# Exploring a minibinder for the thioesterase YbgC

The target is the bacterial acyl-CoA thioesterase YbgC.

Target sequence: MEKIHVYERDAYYYETDKMSVVHHSNYIRWFEEARVNFMKKVGYPYDFMESQGIMMPVLSAQCSYKNSVHFGDTVLIYASISKFNGFKMEVQYKICDKKTGELRATGSTTHCFTDMSMKPLRIKKNHPEIFKIFDEVSPTELF

Starting binder sequence: GEEENTLRINYFPAILEVNGVKYFFRIEIEEFRGKEEIDISSVKIGEKPKLTLEEIVRFFRDNPDKLKEVIDKYKYLFYHD

All structures and effects described here are computed, and none has been measured.

## Ile15 to His

Q: The binder's Ile15, on its first strand, rests against target Met118. What happens with His there?

A: Predicted binding is essentially unchanged, so the starting design remains the current lead. His15 makes no lasting contact, and binder Phe24 also leaves Met118, suggesting that these contacts matter little here.

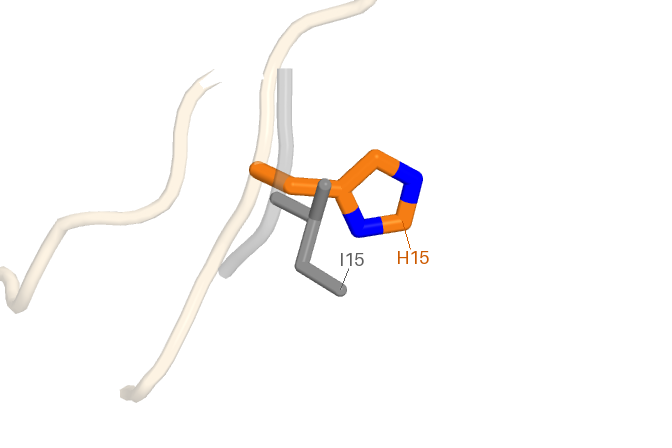
Ile15 to His, with the old binder overlaid on the new pose and no target residue close enough to draw; close-ups show old side chains in gray, new ones in orange and target residues in blue. Here and below, any dashes link polar atoms that lie close in one sampled model; the text follows the consensus of the predictions, so the two can differ.

## Lys44 to Arg

Q: Lys44, on the binder's third strand, has no persistent target contact. How does Arg compare?

A: Predicted affinity is about the same, and the current lead stays. Arg keeps the positive charge and likewise finds no stable partner.

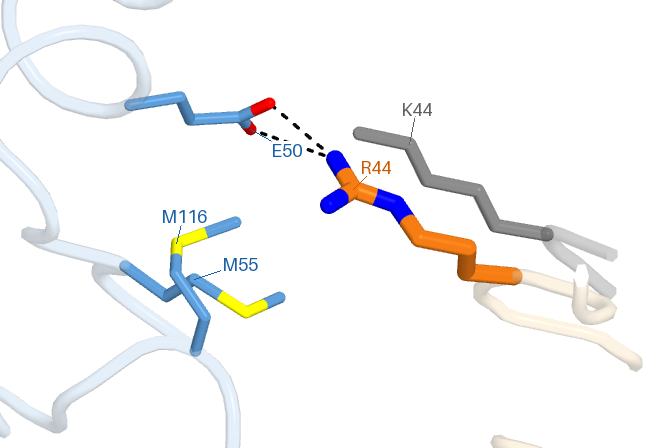
Lys44 to Arg, with target Glu50, Met55 and Met116.

## Phe25 to Leu, Asp39 to Glu and Val70 to Ala

Q: These positions, on the binder's second strand, third strand and second helix, do not engage the target. What does replacing them together do?

A: Predicted binding hardly moves, and the mutant is set aside. The new side chains also stay off the target, while binder Phe24 loses target Met118.

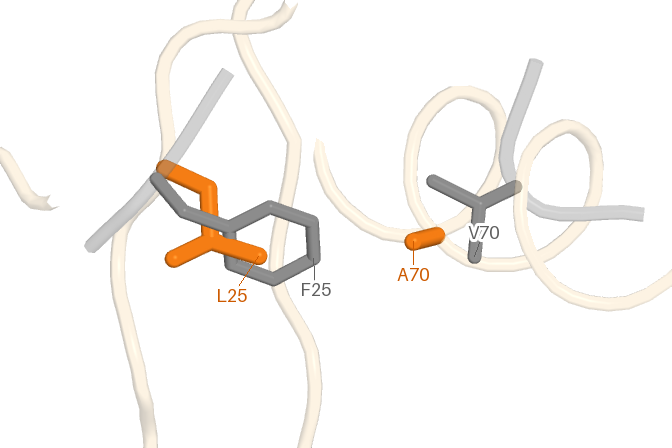
Phe25 to Leu and Val70 to Ala, with the old binder overlaid on the new pose and no target residue within drawing range.

## Phe78 to His

Q: Phe78, on the binder's second helix, lies against target Leu59, Cys112, Thr114 and Pro120, and its backbone hydrogen-bonds to Lys88. How does a smaller, more polar ring fare?

A: Predicted binding is stronger, and this mutant becomes the current lead. His78 keeps only Leu59 and the Lys88 bond, but its neighbors move in. Binder Tyr76 meets target Pro120 and hydrogen-bonds to the Met118 backbone, and binder Leu77 reaches target Cys112. Meanwhile, binder Tyr79 releases target Leu59, and Phe24 leaves target Met118. The helix may settle better with His, spreading its contacts along its length.

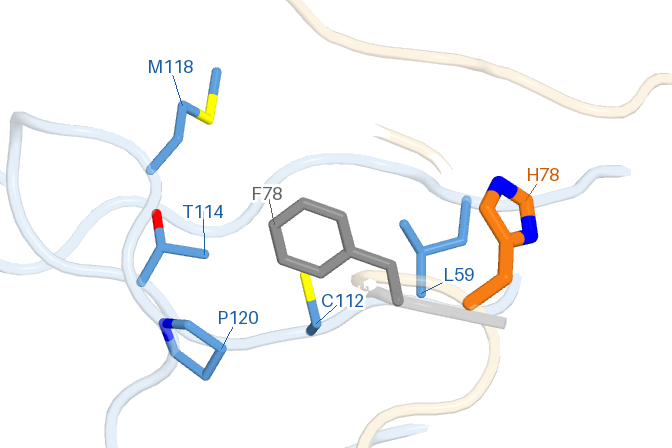
Phe78 to His, with target Leu59, Cys112, Thr114, Met118 and Pro120.

## Tyr11 to Phe

Q: Tyr11, on the binder's first strand, lies along target Val58, Leu59, Ser60 and Ala61, pairing backbones with Leu59. What if its hydroxyl is removed?

A: Predicted affinity is far lower, so Tyr stays. Phe11 keeps the same contacts, yet the pose shifts: binder Pro13, Phe24 and His78 lose target Pro57, Met55 and Lys88, respectively. The hydroxyl may help position the binder, although the contacts do not show how.

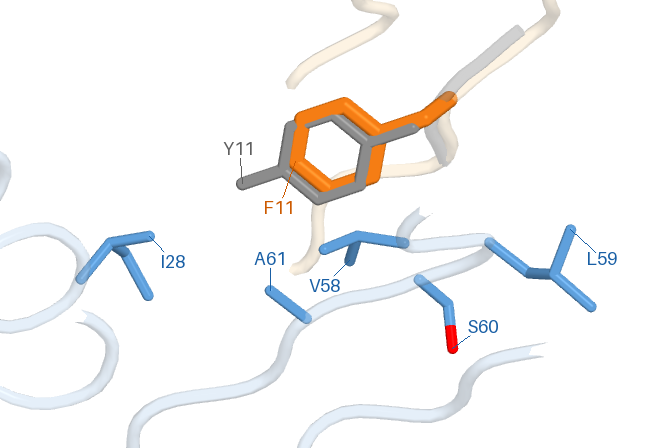
Tyr11 to Phe, with target Ile28 and Val58 through Ala61.

## Val21 to Asp, Glu37 to Lys and Lys73 to Gln

Q: None of these residues, on the binder's second strand, third strand and second helix, holds a target contact. What comes of rearranging the charges?

A: The calculation disfavors the combination, and it is dropped. Gln73 grazes target Met118, and binder Phe24 and Leu77 gain target Met118 and Pro120, but Tyr76 loses its hydrogen bond to the target. Asp generally suits strands less well than Val, though no single replacement can be blamed.

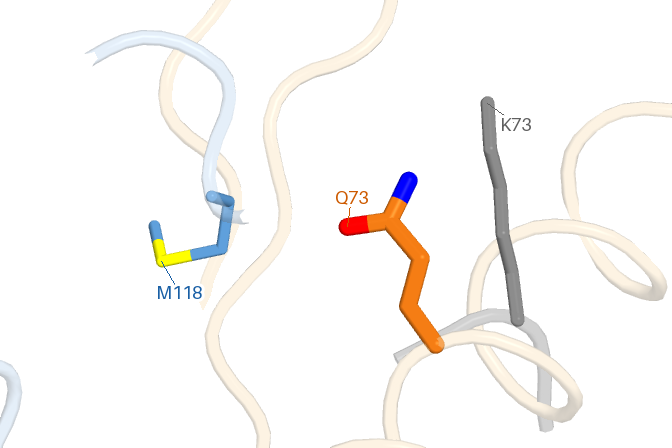
Lys73 to Gln, with target Met118.

## Tyr76 to Phe

Q: Tyr76, on the binder's second helix, touches target Pro120 and hydrogen-bonds to the Met118 backbone. How does Phe do?

A: Predicted binding is effectively unchanged, and the current lead keeps Tyr for now. Phe76 gives up the bond but retains Pro120, while binder Pro13, Phe24 and Leu77 pick up target Leu59, Met116 and Pro120. The ring appears sufficient here.

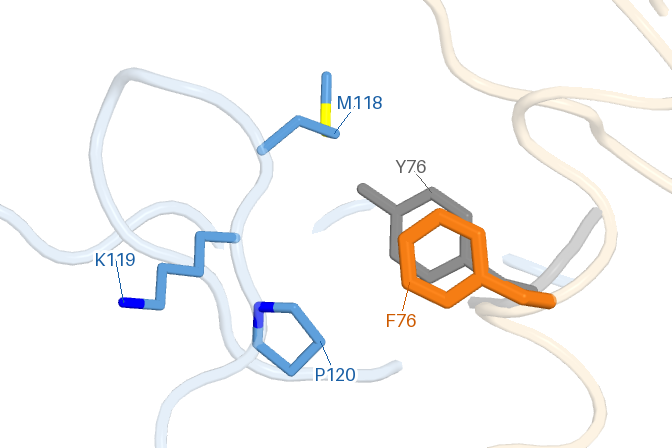
Tyr76 to Phe, with target Met118, Lys119 and Pro120.

## Arg8 to Gln, Tyr74 to Ile and Leu77 to Val

Q: Arg8, on the binder's first strand, brushes target Ala61 and Gln62. On the second helix, Tyr74 touches target Met118, while Leu77 meets Cys112 and bonds through its backbone to Lys88. What do these replacements bring?

A: Predicted binding is weaker, and none is kept. Gln8 skims target Ser60 through Gln62, but Ile74 and Val77 lose hold of the target. Binder Tyr11, Pro13 and Ile15 also shed contacts. The shorter, beta-branched side chains may reach poorly and suit a helix less well, though their effects are not separated.

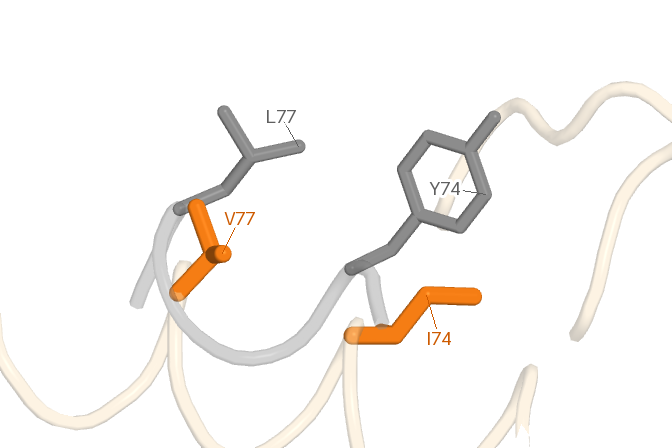
Leu77 to Val and Tyr74 to Ile, with the old binder overlaid on the new pose and no target residue near enough to show.

## Leu77 to Trp

Q: Binder Leu77 sits against target Cys112, its backbone bonded to Lys88. What does a much larger side chain do?

A: Predicted affinity is lower, so Leu remains. Trp77 keeps both contacts and adds target Leu59, Thr114, Met118 and Pro120. However, binder Phe24 loses target Met55, and Tyr76 loses its bond to Met118. The bulky ring may gain its contacts by displacing other parts of the binder.

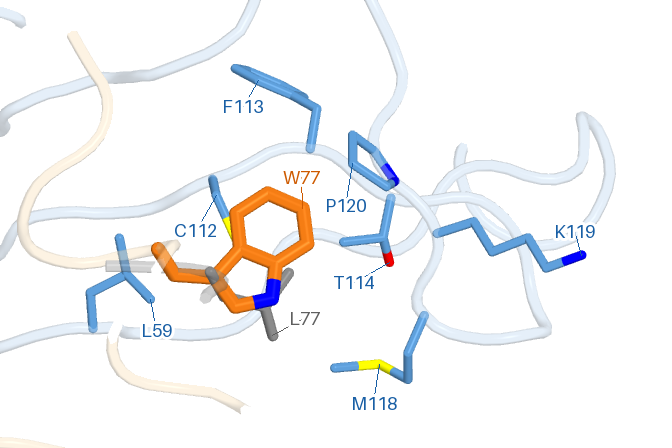
Leu77 to Trp, with target Leu59, Cys112 through Thr114, and Met118 through Pro120.

## Pro13 to Val

Q: Pro13, on the binder's first strand, nestles against target Pro57 and Met118. How does Val compare?

A: Predicted binding is reduced, and Pro is retained. Val13 only grazes Met118, binder Tyr11 loses target Ala61, and Ile15 leaves target Ser117 and Met118. Proline's rigid ring probably shapes the strand so that its neighbors fit too.

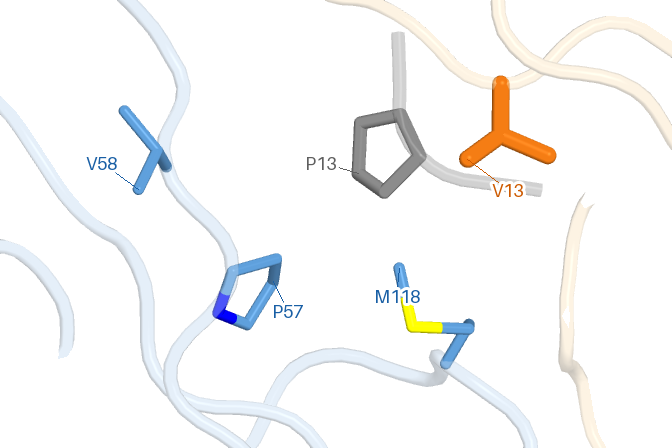
Pro13 to Val, with target Pro57, Val58 and Met118.

## Ile9 to Tyr, Tyr11 to Asp and His78 to Ile

Q: Binder Ile9 pairs backbones with target Ala61, Tyr11 covers target Val58 through Ala61, and His78 meets target Leu59 and Lys88. What follows from replacing them all?

A: The calculation strongly disfavors this mutant, and it is discarded. No reliable binding arrangement emerges, so new contacts cannot be read. A charge in place of Tyr11's ring is a plausible cause, but the other replacements may contribute.

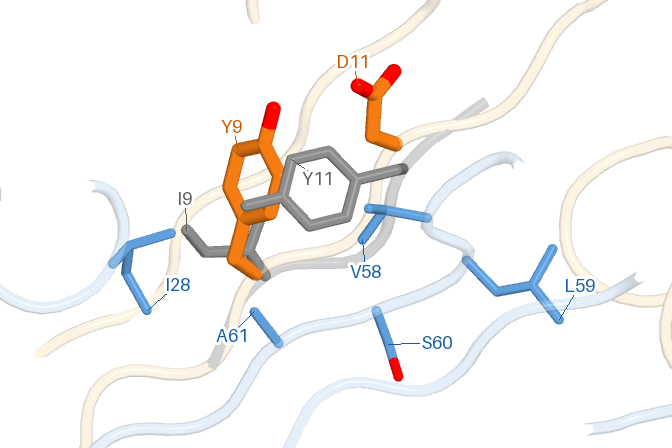
Tyr11 to Asp and Ile9 to Tyr, with target Ile28 and Val58 through Ala61.

## Asn19 to Asp, Asn63 to His and Tyr76 to Phe

Q: Asn19 and Asn63 sit in binder loops without target partners, while Tyr76 touches target Pro120 and bonds to Met118. How does this combination fare?

A: Predicted binding is improved, and all three replacements enter the current lead. Phe76 keeps only Pro120, and neither loop residue engages the target. Phe76 alone made little difference, so the loop replacements may contribute, separately or together with it. The contacts do not explain the gain.

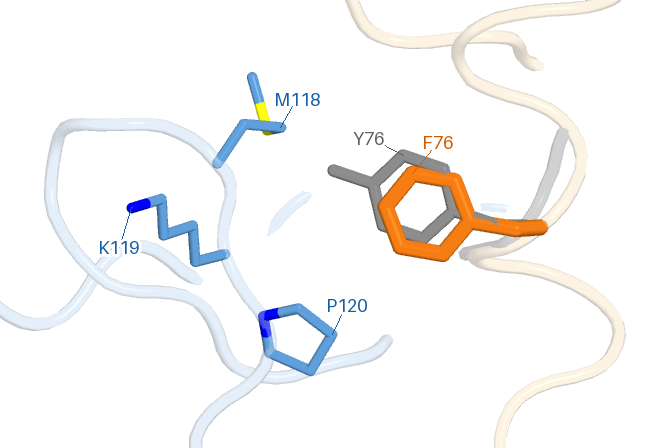
Tyr76 to Phe, shown beside target Met118, Lys119 and Pro120.

## Tyr11 to Phe, Ile15 to Arg and His78 to Leu

Q: Binder Tyr11 lines target Val58 through Ala61, Ile15 touches target Ser117 and Met118, and His78 contacts target Leu59 and Lys88. What is the effect of these replacements together?

A: Predicted binding is weaker, and the current lead stands. Phe11 keeps its contacts, Arg15 hydrogen-bonds to the target's Ser117 backbone, Leu78 adds target Pro120, and binder Tyr79 regains target Leu59. However, binder Pro13 and Phe24 lose target Pro57 and Met55, and a salt bridge that the lead forms between binder Lys44 and target Glu50 breaks. Phe11 is a likely contributor, given its effect alone.

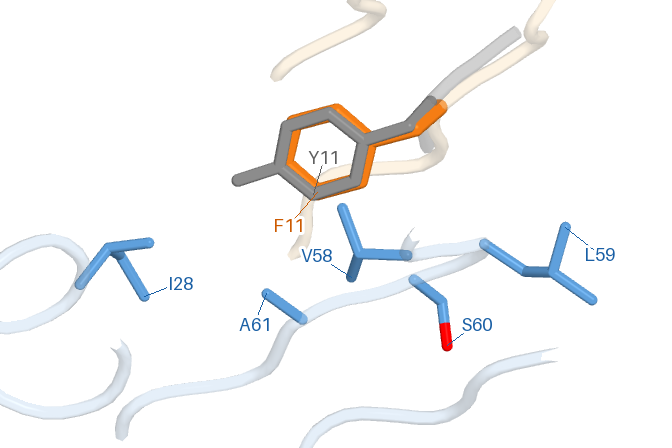
Tyr11 to Phe, shown beside target Ile28 and Val58 through Ala61.

## Val21 to Asp, Lys73 to Gln and Tyr74 to Phe

Q: Binder Val21 and Lys73 have no regular target partners, whereas Tyr74 leans on target Met118. How does this mutant do?

A: Predicted affinity is lower, so it is passed over. Asp21 and Gln73 stay clear of the target, and Phe74 only brushes Met118. Binder Phe24 and Lys44 lose target Met55 and Glu50. This mutant alone cannot show which replacement is responsible.

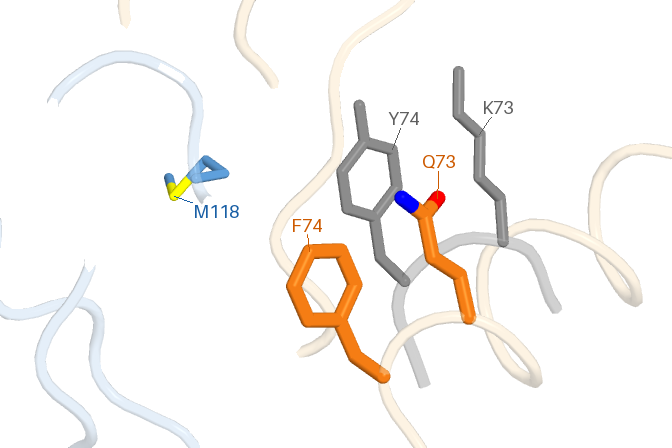
Tyr74 to Phe and Lys73 to Gln, with target Met118.

## Tyr74 to Phe

Q: Binder Tyr74 rests on target Met118. What happens when only its hydroxyl is removed?

A: Predicted binding is reduced, and Tyr stays. Phe74 again makes only glancing contact, and binder Phe24 trades target Met55 for Met118 while the Lys44 salt bridge disappears. This replacement could therefore account for the previous result. The hydroxyl may help orient the ring, though it shows no hydrogen bond to the target.

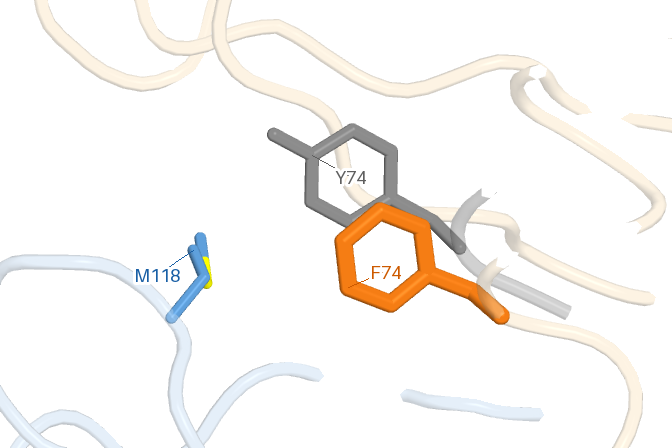
Tyr74 to Phe, with target Met118.

## Glu2 to Asp, Tyr11 to Leu and His80 to Asn

Q: Glu2, in the binder's opening loop, forms a salt bridge with target Lys66, and Tyr11 spans target Val58 through Ala61. His80, in the closing loop, touches target Phe87 and Pro120 and bonds through its backbone to Lys88. What do smaller side chains do?

A: Predicted binding is far weaker, and the mutant is not kept. The calculation cannot place it convincingly on the target. Losing Tyr11 fits the earlier pattern, but the replacements at the ends could also matter.

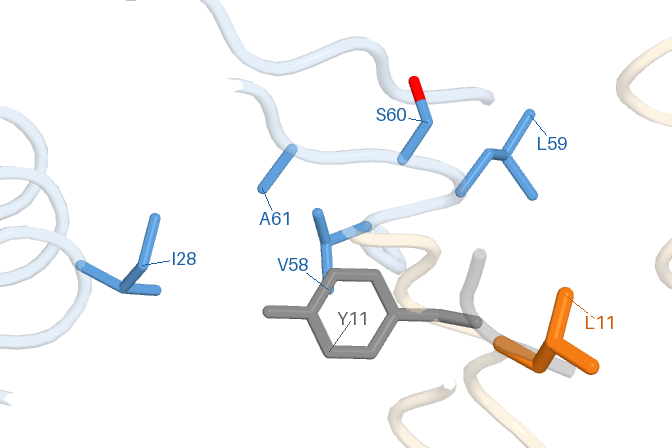
Tyr11 to Leu, with the mutant overlaid on the earlier design's pose beside target Ile28 and Val58 through Ala61.

## The final design

The best design overall carries Asn19 to Asp, Asn63 to His, Tyr76 to Phe and Phe78 to His. Its predicted binding is stronger than the starting design's, and its interface is modelled with confidence.

Final binder sequence: GEEENTLRINYFPAILEVDGVKYFFRIEIEEFRGKEEIDISSVKIGEKPKLTLEEIVRFFRDHPDKLKEVIDKYKFLHYHD

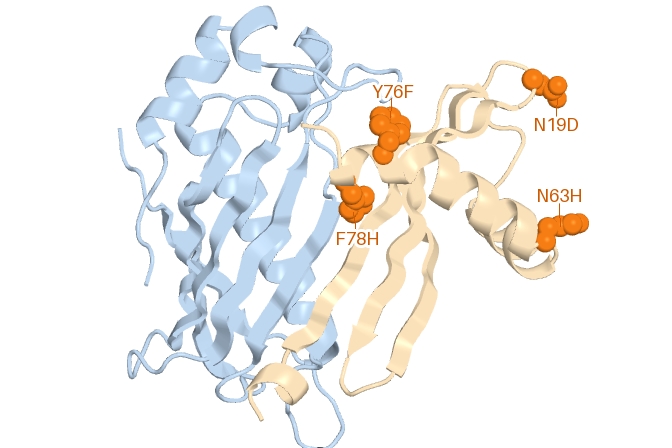
The final complex, with the target in pale blue, the binder in pale orange and side chains that differ from the start as orange spheres.

## What this target wants from a binder

The predictions favor a binder that pairs with the target's strand, with binder Asn5, Leu7, Ile9 and Tyr11 making backbone bonds to target Tyr65, Cys63, Ala61 and Leu59. Nonpolar Leu7 and Ile9 cover target Ile28, and binder Phe32 meets target His24 and Tyr65, although none of these was tested alone. Position 11 calls for Tyr, as every mutant lacking it has weaker predicted binding. Rigid Pro is preferred to Val at 13, while 15 tolerates His.

Along the binder's second helix, the calculation favors Tyr at 74 against target Met118, either Tyr or Phe at 76 against Pro120, medium-sized Leu at 77 against Cys112, and His over Phe at 78 against Leu59. The backbones of binder residues 77, 78 and 80 hold target Lys88. Salt bridges from binder Glu2 and Lys44 to target Lys66 and Glu50 add to the modelled interface.

The predictions argue against removing the hydroxyl at binder position 11 or 74, replacing Pro13 with Val, and enlarging Leu77 to Trp. They favor side chains that let their neighbors fit, even when a bulkier one would touch more of the target.